# A nanobody against NADH-quinone oxidoreductase subunit C

A methionine on a strand near the target's N-terminus offers a flexible, nonpolar side chain, and all three CDRs of the starting nanobody converge on it. The target is NADH-quinone oxidoreductase subunit C from Eubacteriales, possibly one domain of it. All structures and outcomes here come from computation, with none measured by experiment.

Target sequence: MRDGIIMEVGAGSLVPEVLMLKHEGYRLVQICATKTEKGYELTYSFGQAYKLVNLRLKLAPGAEVVSISDIYEPAFLYENEIHDLFGIKVRMMALDYEGNLYRIDQKNPFQ

Starting nanobody: QVQLVESGGGLVQPGRSLRLSCAASGYDFSLFATAWYRQAPGKQRELVASISDIESTNYADSVKGRFTISRDNGKNTVYLQMNSLKPEDTAVYYCNVFFLDYWGQGTQVTVSS

A model of the two together, with the target as the first chain:
């Protein structure tokens, strides 16, 4: 499989882009994190046949990212590893009663 | 339903410019990356340029410095400004959401003396 183009996206576009990828039949390949001088880069890789799509987020230290595990269940493993290794906070999303996806501010009582 | 419609192609002499337009509908255009591709006769379709929701851009090496991709979220439109055109730029040009495998008719660009 050839390396695909890396598309840098805003944090607010991650979930919409991932939902569209799921709808189009892509599978999650991996989620990688890289420490940078200004924080972290998260790269979400998706595959379909011979195509590879990479979405990249740049995160400041202490920033949160919305979990995609409700869309791709196997993402949970990568997200836990990234949290454990880098301290990157991963928060859950919620749907409204009309099924529209939105994020909620996460005040996790276990933290 | 997602639709992207290309326009602005034509026949031009080498060294001239063209501006392609890609009108998008059926989805929240502002949230998704869009790319221009081209397919020359006898060749595989190749990525020419892409632009993300945050206006992060990528270009093929063969077009860097000559082509500029841009977006207007108010008009749901992506543009490809093509300057200093060469005969090797002759192709059908397509726009698409970066990862979709749906292809319209495209717009023909022919660069010839």
């Amino acid at each position: 499989m050839r390396d695909g183009i890396i598309m840098e996206v805003g944090a607010g576009s991650l979930v919409p882009e991932v939902l569209m990828l799921k709808h189009e039949g892509y599978r999650l390949v991996q989620i990688c994190a890289t420490k940078t001088e200004k924080g972290y880069e998260l790269t979400y890789s998706f595959g379909q046949a011979y195509k590879l799509v990479n979405l990249r987020l740049k995160l400041a230290p202490g920033a949160e990212v919305v979990s995609i595990s409700d869309i791709y269940e196997p993402a949970f493993l990568y997200e836990n590893e990234i949290h454990d290794l880098f301290g990157i906070k991963v928060r859950m999303m919620a749907l409204d009663y009309e099924g529209n996806l939105y994020r909620i501010d996460q005040k996790n009582p276990f933290q | 339903q997602v639709q992207l419609v290309e326009s602005g192609g034509g026949l031009v002499q080498p060294g001239r410019s063209l501006r392609l337009s890609c009108a998008a509908s059926g989805y929240d255009f502002s949230l998704f990356a869009t790319a221009w591709y081209r397919q020359a006769p006898g060749k595989q379709r190749e990525l020419v340029a892409s632009i993300s929701d945050i206006e992060s851009t990528n270009y093929a090496d063969s077009v860097k410095g000559r082509f500029t991709i841009s977006r207007d979220n108010g008009k749901n439109t992506v543009y490809l400004q093509m300057n200093s055109l060469k005969p090797e730029d002759t192709a059908v040009y397509y726009c698409n959401v970066f990862f979709l495998d749906y292809w319209g008719q495209g717009t023909q660009v022919t660069v010839s003396s």

Numbering is sequential along each chain and follows no antibody scheme. The methionine is target M7. The binder's CDR2 runs along target residues I6 to G10, CDR1 meets the helix bearing S13, E17 and M20, and CDR3 reaches toward E24, Y26 and V53. Each mutant is made from the running best, initially the starting design, and compared with it.

## D53G, S56N and N58F

With D53G, S56N and N58F in CDR2, the mutant is predicted to bind far worse and is set aside. Binder D53 hydrogen-bonds to target S13 and the G10 backbone, S56 rests against target E8, and N58 bonds to the I6 backbone. Glycine and phenylalanine cannot supply side-chain hydrogen bonds, but the mutant has no reliable pose and no one mutation can be blamed.

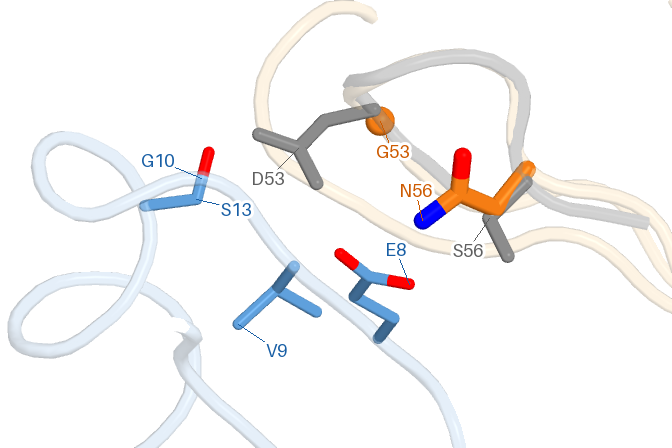
D53G and S56N, laid onto the earlier pose near target E8, V9, G10 and S13, with old side chains gray, new ones orange and target residues blue. The close-ups each come from a single predicted structure, whose polar contacts are dashed; the description keeps to bonds found in a majority of the models.

## F99H

F99H, in CDR3, comes out ahead in the prediction and becomes the running best. The phenylalanine touches target M20, L21, Y26 and V53. Histidine keeps only Y26 and V53, while binder N58 gains contact with target I5. A smaller, more polar ring may let the binder settle more comfortably, though the contacts alone do not explain the gain.

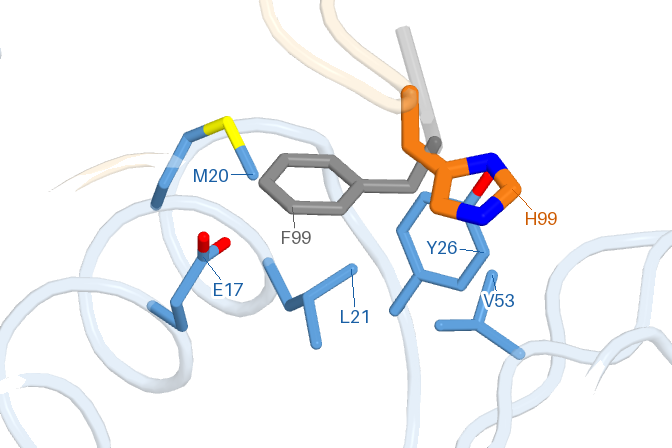
F99H beside target E17, M20, L21, Y26 and V53.

## F32Y, T34M and D101S

The mutant combining F32Y, T34M and D101S is more likely to bind, by the model, and all three mutations are carried forward. In CDR1, Y32 keeps the phenylalanine's contacts with target P16, E17 and M20 and also reaches F110, in the C-terminal loop. Neither residue at position 34 steadily touches the target.

In CDR3, S101 retains the backbone hydrogen bond to target E24 and adds one through its side chain. Replacing a negative charge beside a glutamate with a hydroxyl makes chemical sense, but the credit belongs to the three mutations together.

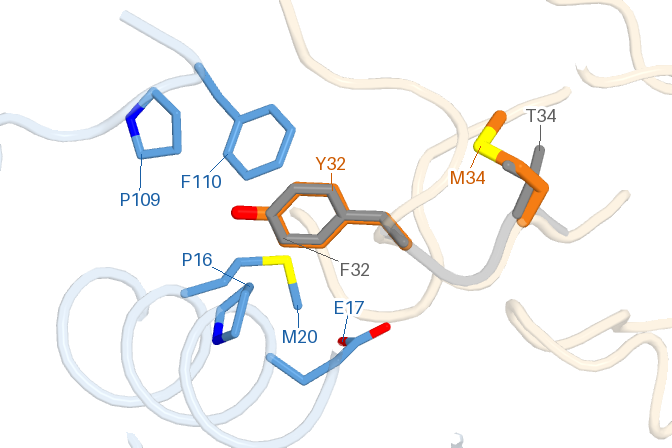
F32Y and T34M, with target P16, E17, M20, P109 and F110.

## S52N, N58M and V97M

S52N, N58M and V97M together fall far behind in the prediction and are dropped. In the running best, binder S52 and N58 hydrogen-bond to the backbone of target E8 and I6, respectively, and V97 in CDR3 touches target F110. The mutant cannot be placed with confidence. Longer side chains could crowd either patch, and their separate effects are unknown.

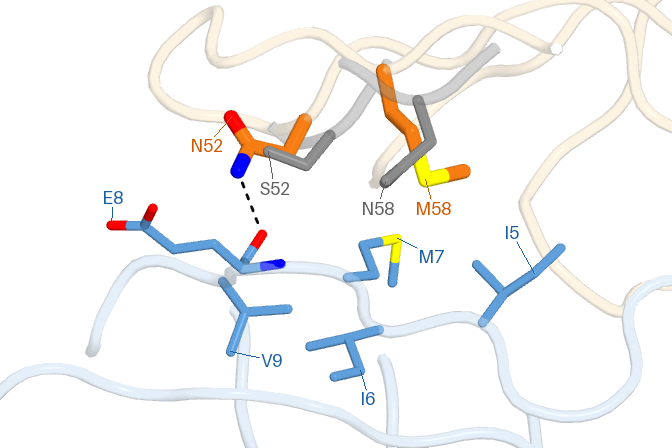
S52N and N58M along target I5 to V9.

## L31P, I54F and V97I

The model makes the L31P, I54F and V97I mutant much less likely to bind, so the running best stands. Binder L31 in CDR1 hydrogen-bonds through its backbone to target S13, I54 in CDR2 lies against E8 and V9, and V97 meets F110. Proline constrains the backbone and the other replacements add bulk, but without a dependable pose these remain only possible causes.

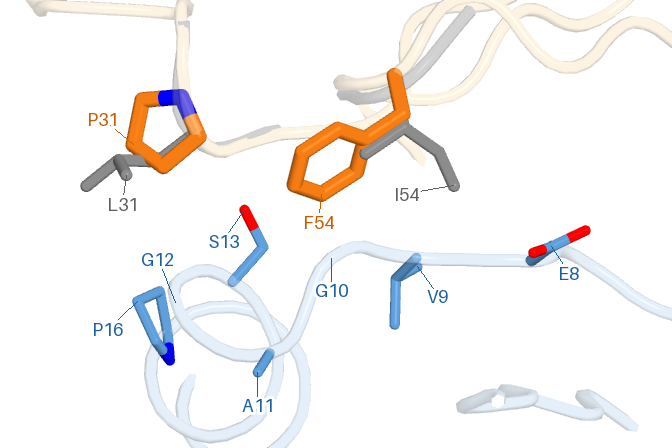
I54F and L31P, laid onto the earlier pose beside target E8 to S13 and P16.

## L100S

L100S, in CDR3, is predicted to bind better and joins the running best. Leucine touches target M20, E24 and F110, whereas serine keeps just the first two. Meanwhile, binder Y102 comes to rest on F110, and H99 forms a backbone hydrogen bond to target Y26. The smaller side chain may give its neighbours room to make these interactions.

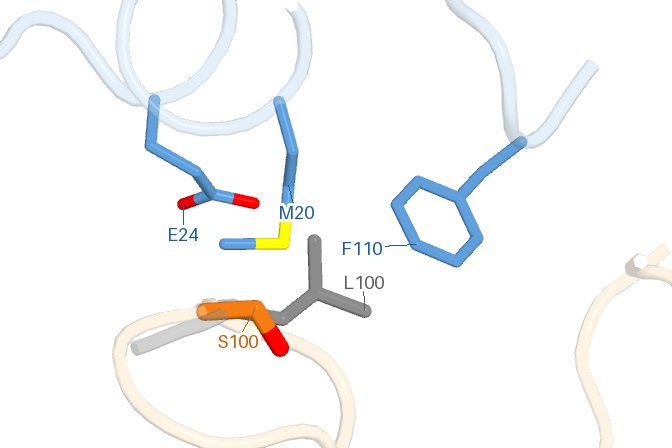
L100S with target M20, E24 and F110.

## Y32V, A33R and I54V

Combining Y32V, A33R and I54V puts the mutant far behind in the prediction, and it is discarded. Binder Y32 spans the target helix and F110, A33 sits against M7, and I54 covers E8 and V9. The mutations shrink two packing side chains and bring a long, charged one toward the methionine. No convincing pose emerges to show which matters.

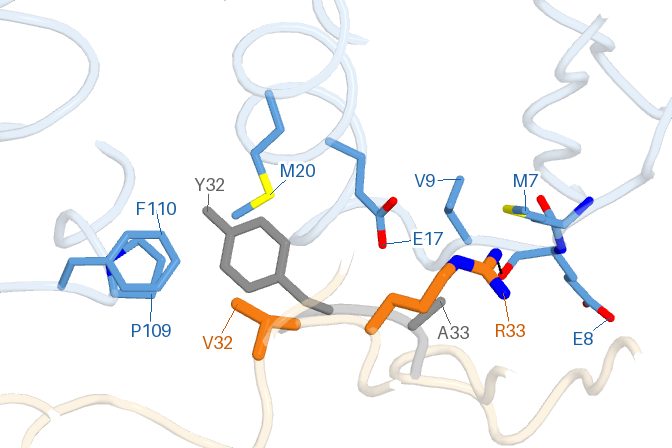
Y32V and A33R among target M7, E8, V9, E17, M20, P109 and F110.

## S52L

S52L alone makes binding far less likely, by the model, and is not kept. The CDR2 serine hydrogen-bonds to the backbone of target E8, and with leucine there is no trustworthy pose. An exposed backbone probably needs a small polar partner here, and leucine is both bulkier and unable to make the bond.

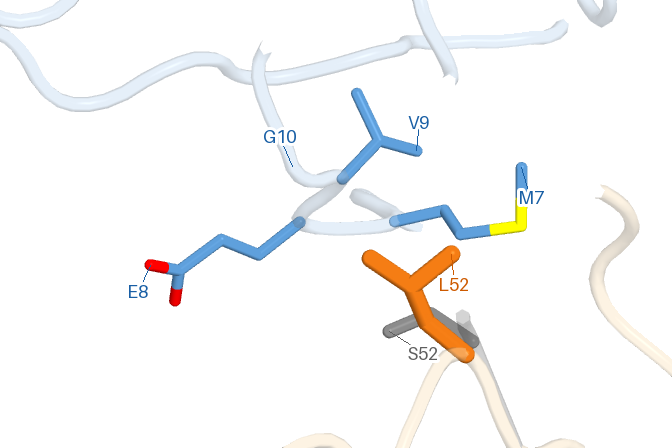
S52L, laid onto the earlier pose beside target M7 to G10.

## N58S

N58S leaves predicted binding about level, and asparagine stays. This CDR2 residue touches target I5 and hydrogen-bonds to the I6 backbone, while the shorter serine only grazes I5. The bond therefore seems dispensable.

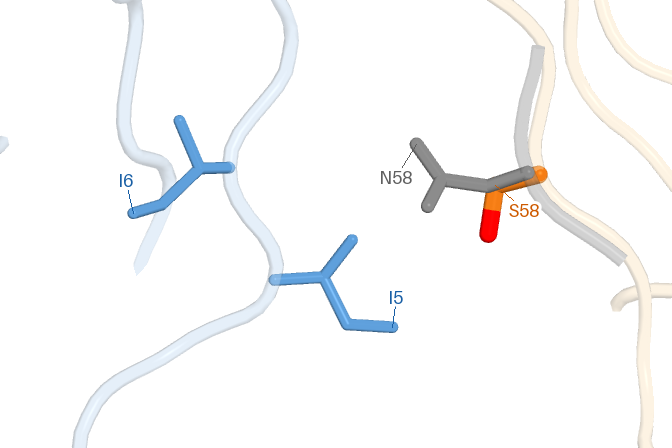
N58S next to target I5 and I6.

## Y27N

The CDR1 mutant Y27N is predicted to bind worse and is left behind. Binder Y27 leans on target F110, but asparagine makes no lasting contact with the target. A small amide probably cannot replace the broad surface that one aromatic ring offers another.

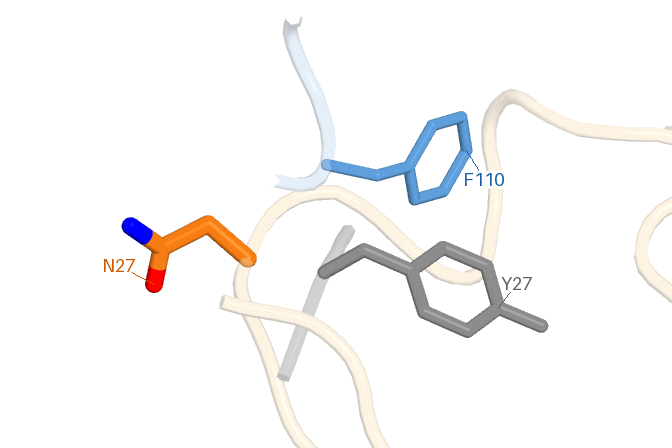
Y27N and target F110.

## A33L

With A33L in CDR1, the prediction is essentially unchanged, and alanine is retained. Leucine preserves the contact with target M7 and the backbone hydrogen bond to E17, and adds packing against V9 and E17. Binder S50 also reaches M7, while N58 loses its bond to I6. There appears to be room for a larger nonpolar group, but no net reward.

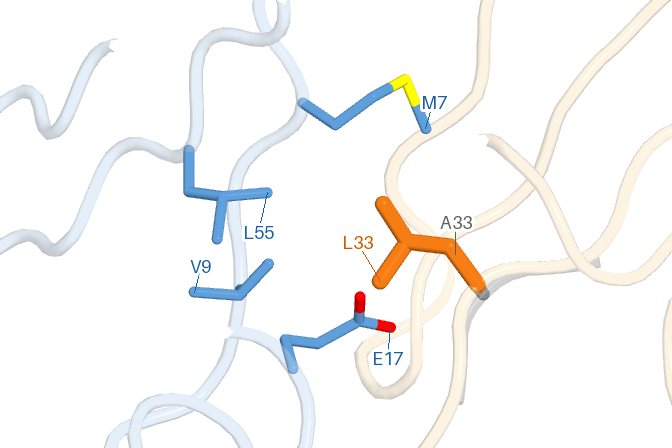
A33L with target M7, V9, E17 and L55.

## Y32R, A33Y and F98A

Y32R, A33Y and F98A yield a mutant that comes out far behind in the prediction and goes no further. Binder R32 forms a salt bridge with target E17 and still touches M20, but gives up P16 and F110. Y33 keeps the alanine's contacts. In CDR3, A98 loses the phenylalanine's hold on M7 and only brushes M20.

Binder H99 picks up target M7 and L21, and Y102 picks up M20, yet V2, Y27 and V97 all leave F110. The salt bridge apparently cannot offset the lost packing, though the mutations' shares cannot be separated.

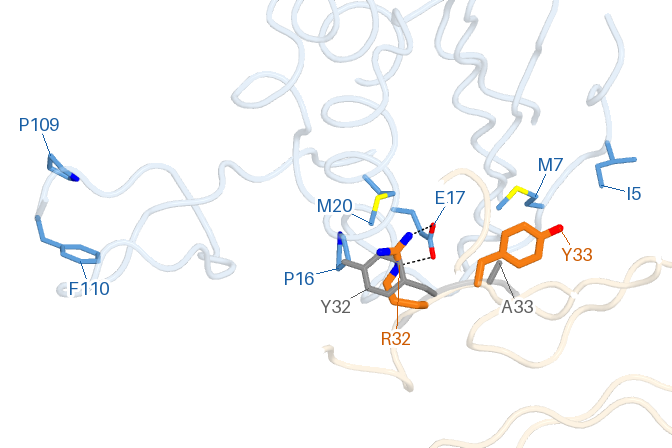
Y32R and A33Y, with target I5, M7, P16, E17, M20, P109 and F110.

## L31Y

The L31Y mutant is about as likely to bind as the running best, by the model, and is not adopted. Tyrosine keeps the backbone hydrogen bond to target S13 and the contact with P16, and adds packing on G12 and S13. Binder H99 gains target M7, and N58 loses its bond to I6. A bond made through the backbone may explain why either side chain serves.

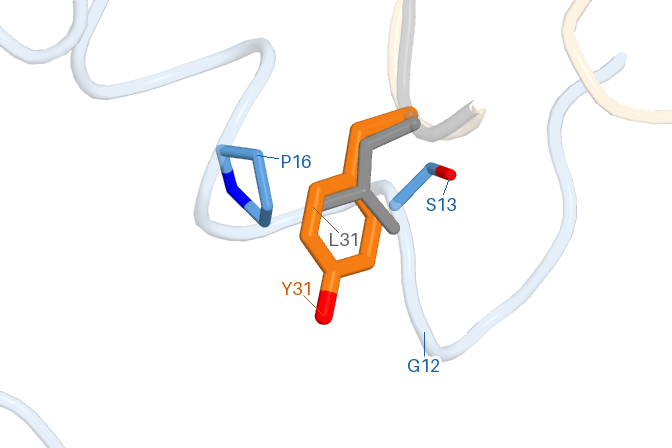
L31Y beside target G12, S13 and P16.

## S52R

Predicted binding is much worse with S52R, so serine remains. Its hydrogen bond to the target E8 backbone gives way to a complex with no settled pose. Arginine can donate hydrogen bonds and might seem suited to a nearby glutamate, but like leucine it is probably too large for this spot.

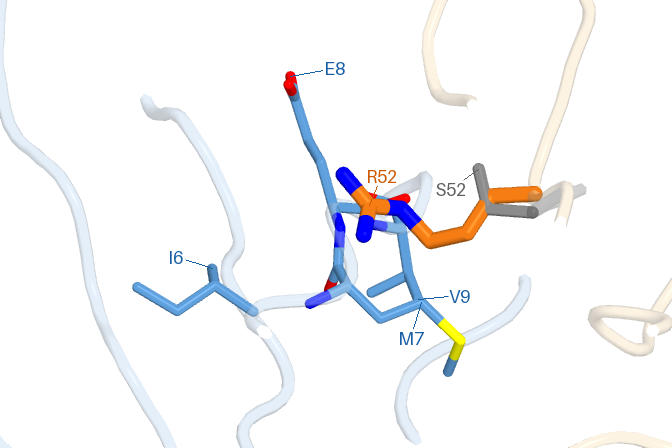
S52R, laid onto the earlier pose along target I6 to V9.

## Y102R

Y102R, at the end of CDR3, is predicted to bind far worse and is rejected. Tyrosine lies against target F110, whereas arginine finds no stable partner. Binder Y32 also loses target E17 and M20, and H99 trades its backbone bond to Y26 for a side-chain one. The ring at position 102 may thus help seat both CDR1 and CDR3.

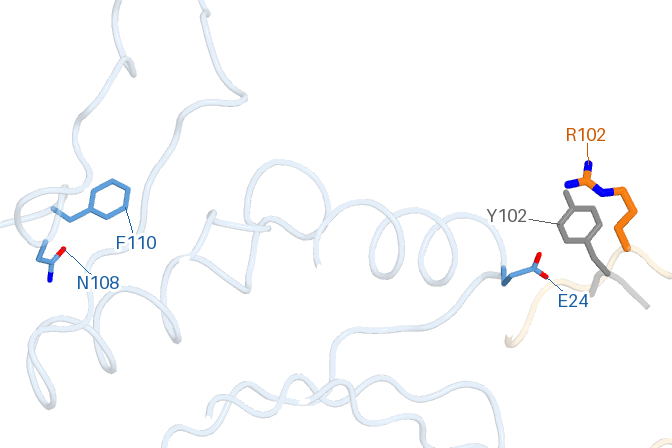
Y102R near target E24, N108 and F110.

## Y32R, I54S and S56K

The mutant carrying Y32R, I54S and S56K is far less likely to bind, by the model, and the running best is unchanged. The mutations remove the binder's ring from the target helix and F110, shorten the side chain over V9, and put lysine where serine meets E8. Charges complementary to E17 and E8 look plausible, but the pose is too uncertain to reveal salt bridges or single out a cause.

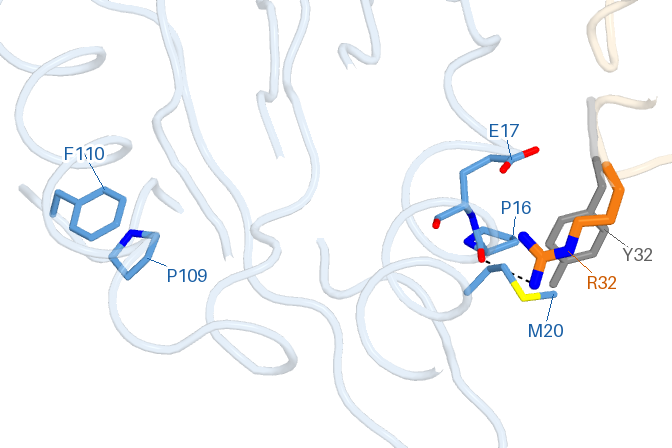
Y32R with target P16, E17, M20, P109 and F110.

## What the target asks of a binder

The best design overall carries F32Y, T34M, F99H, L100S and D101S. It is predicted to bind far better than the start, with a confidently modelled interface.

Final nanobody: QVQLVESGGGLVQPGRSLRLSCAASGYDFSLYAMAWYRQAPGKQRELVASISDIESTNYADSVKGRFTISRDNGKNTVYLQMNSLKPEDTAVYYCNVFHSSYWGQGTQVTVSS

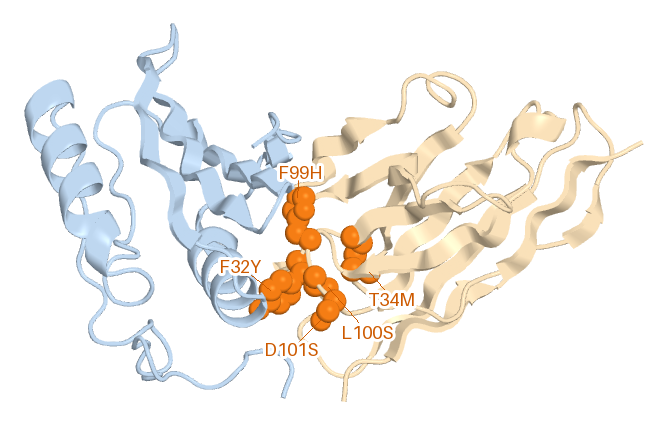
The final complex, with the target pale blue, the binder pale orange and side chains that differ from the start as orange spheres.

The predictions favor aromatic rings around target F110. Single mutations support binder Y27 and Y102, and V2, Y32 and V97 complete the cluster. Y32 also covers the target helix and F98 meets M7, although their replacements are tested only in combination.

Along the target strand, the model favors a small hydrogen-bonding serine at binder position 52. D53 and I54 supply polar and nonpolar contacts beside it, but neither is tested alone. Near target E24 and Y26, the preferred CDR3 is compact and polar, with H99, S100 and, on less direct evidence, S101. Binder positions 31, 33 and 58 tolerate tyrosine, leucine and serine, respectively, without gain.

The changes to avoid are bulk at position 52 and loss of the rings facing F110. No mutant that adds a positive charge comes out ahead in the prediction, despite the site's glutamates, and extra contacts alone do not ensure better predicted binding.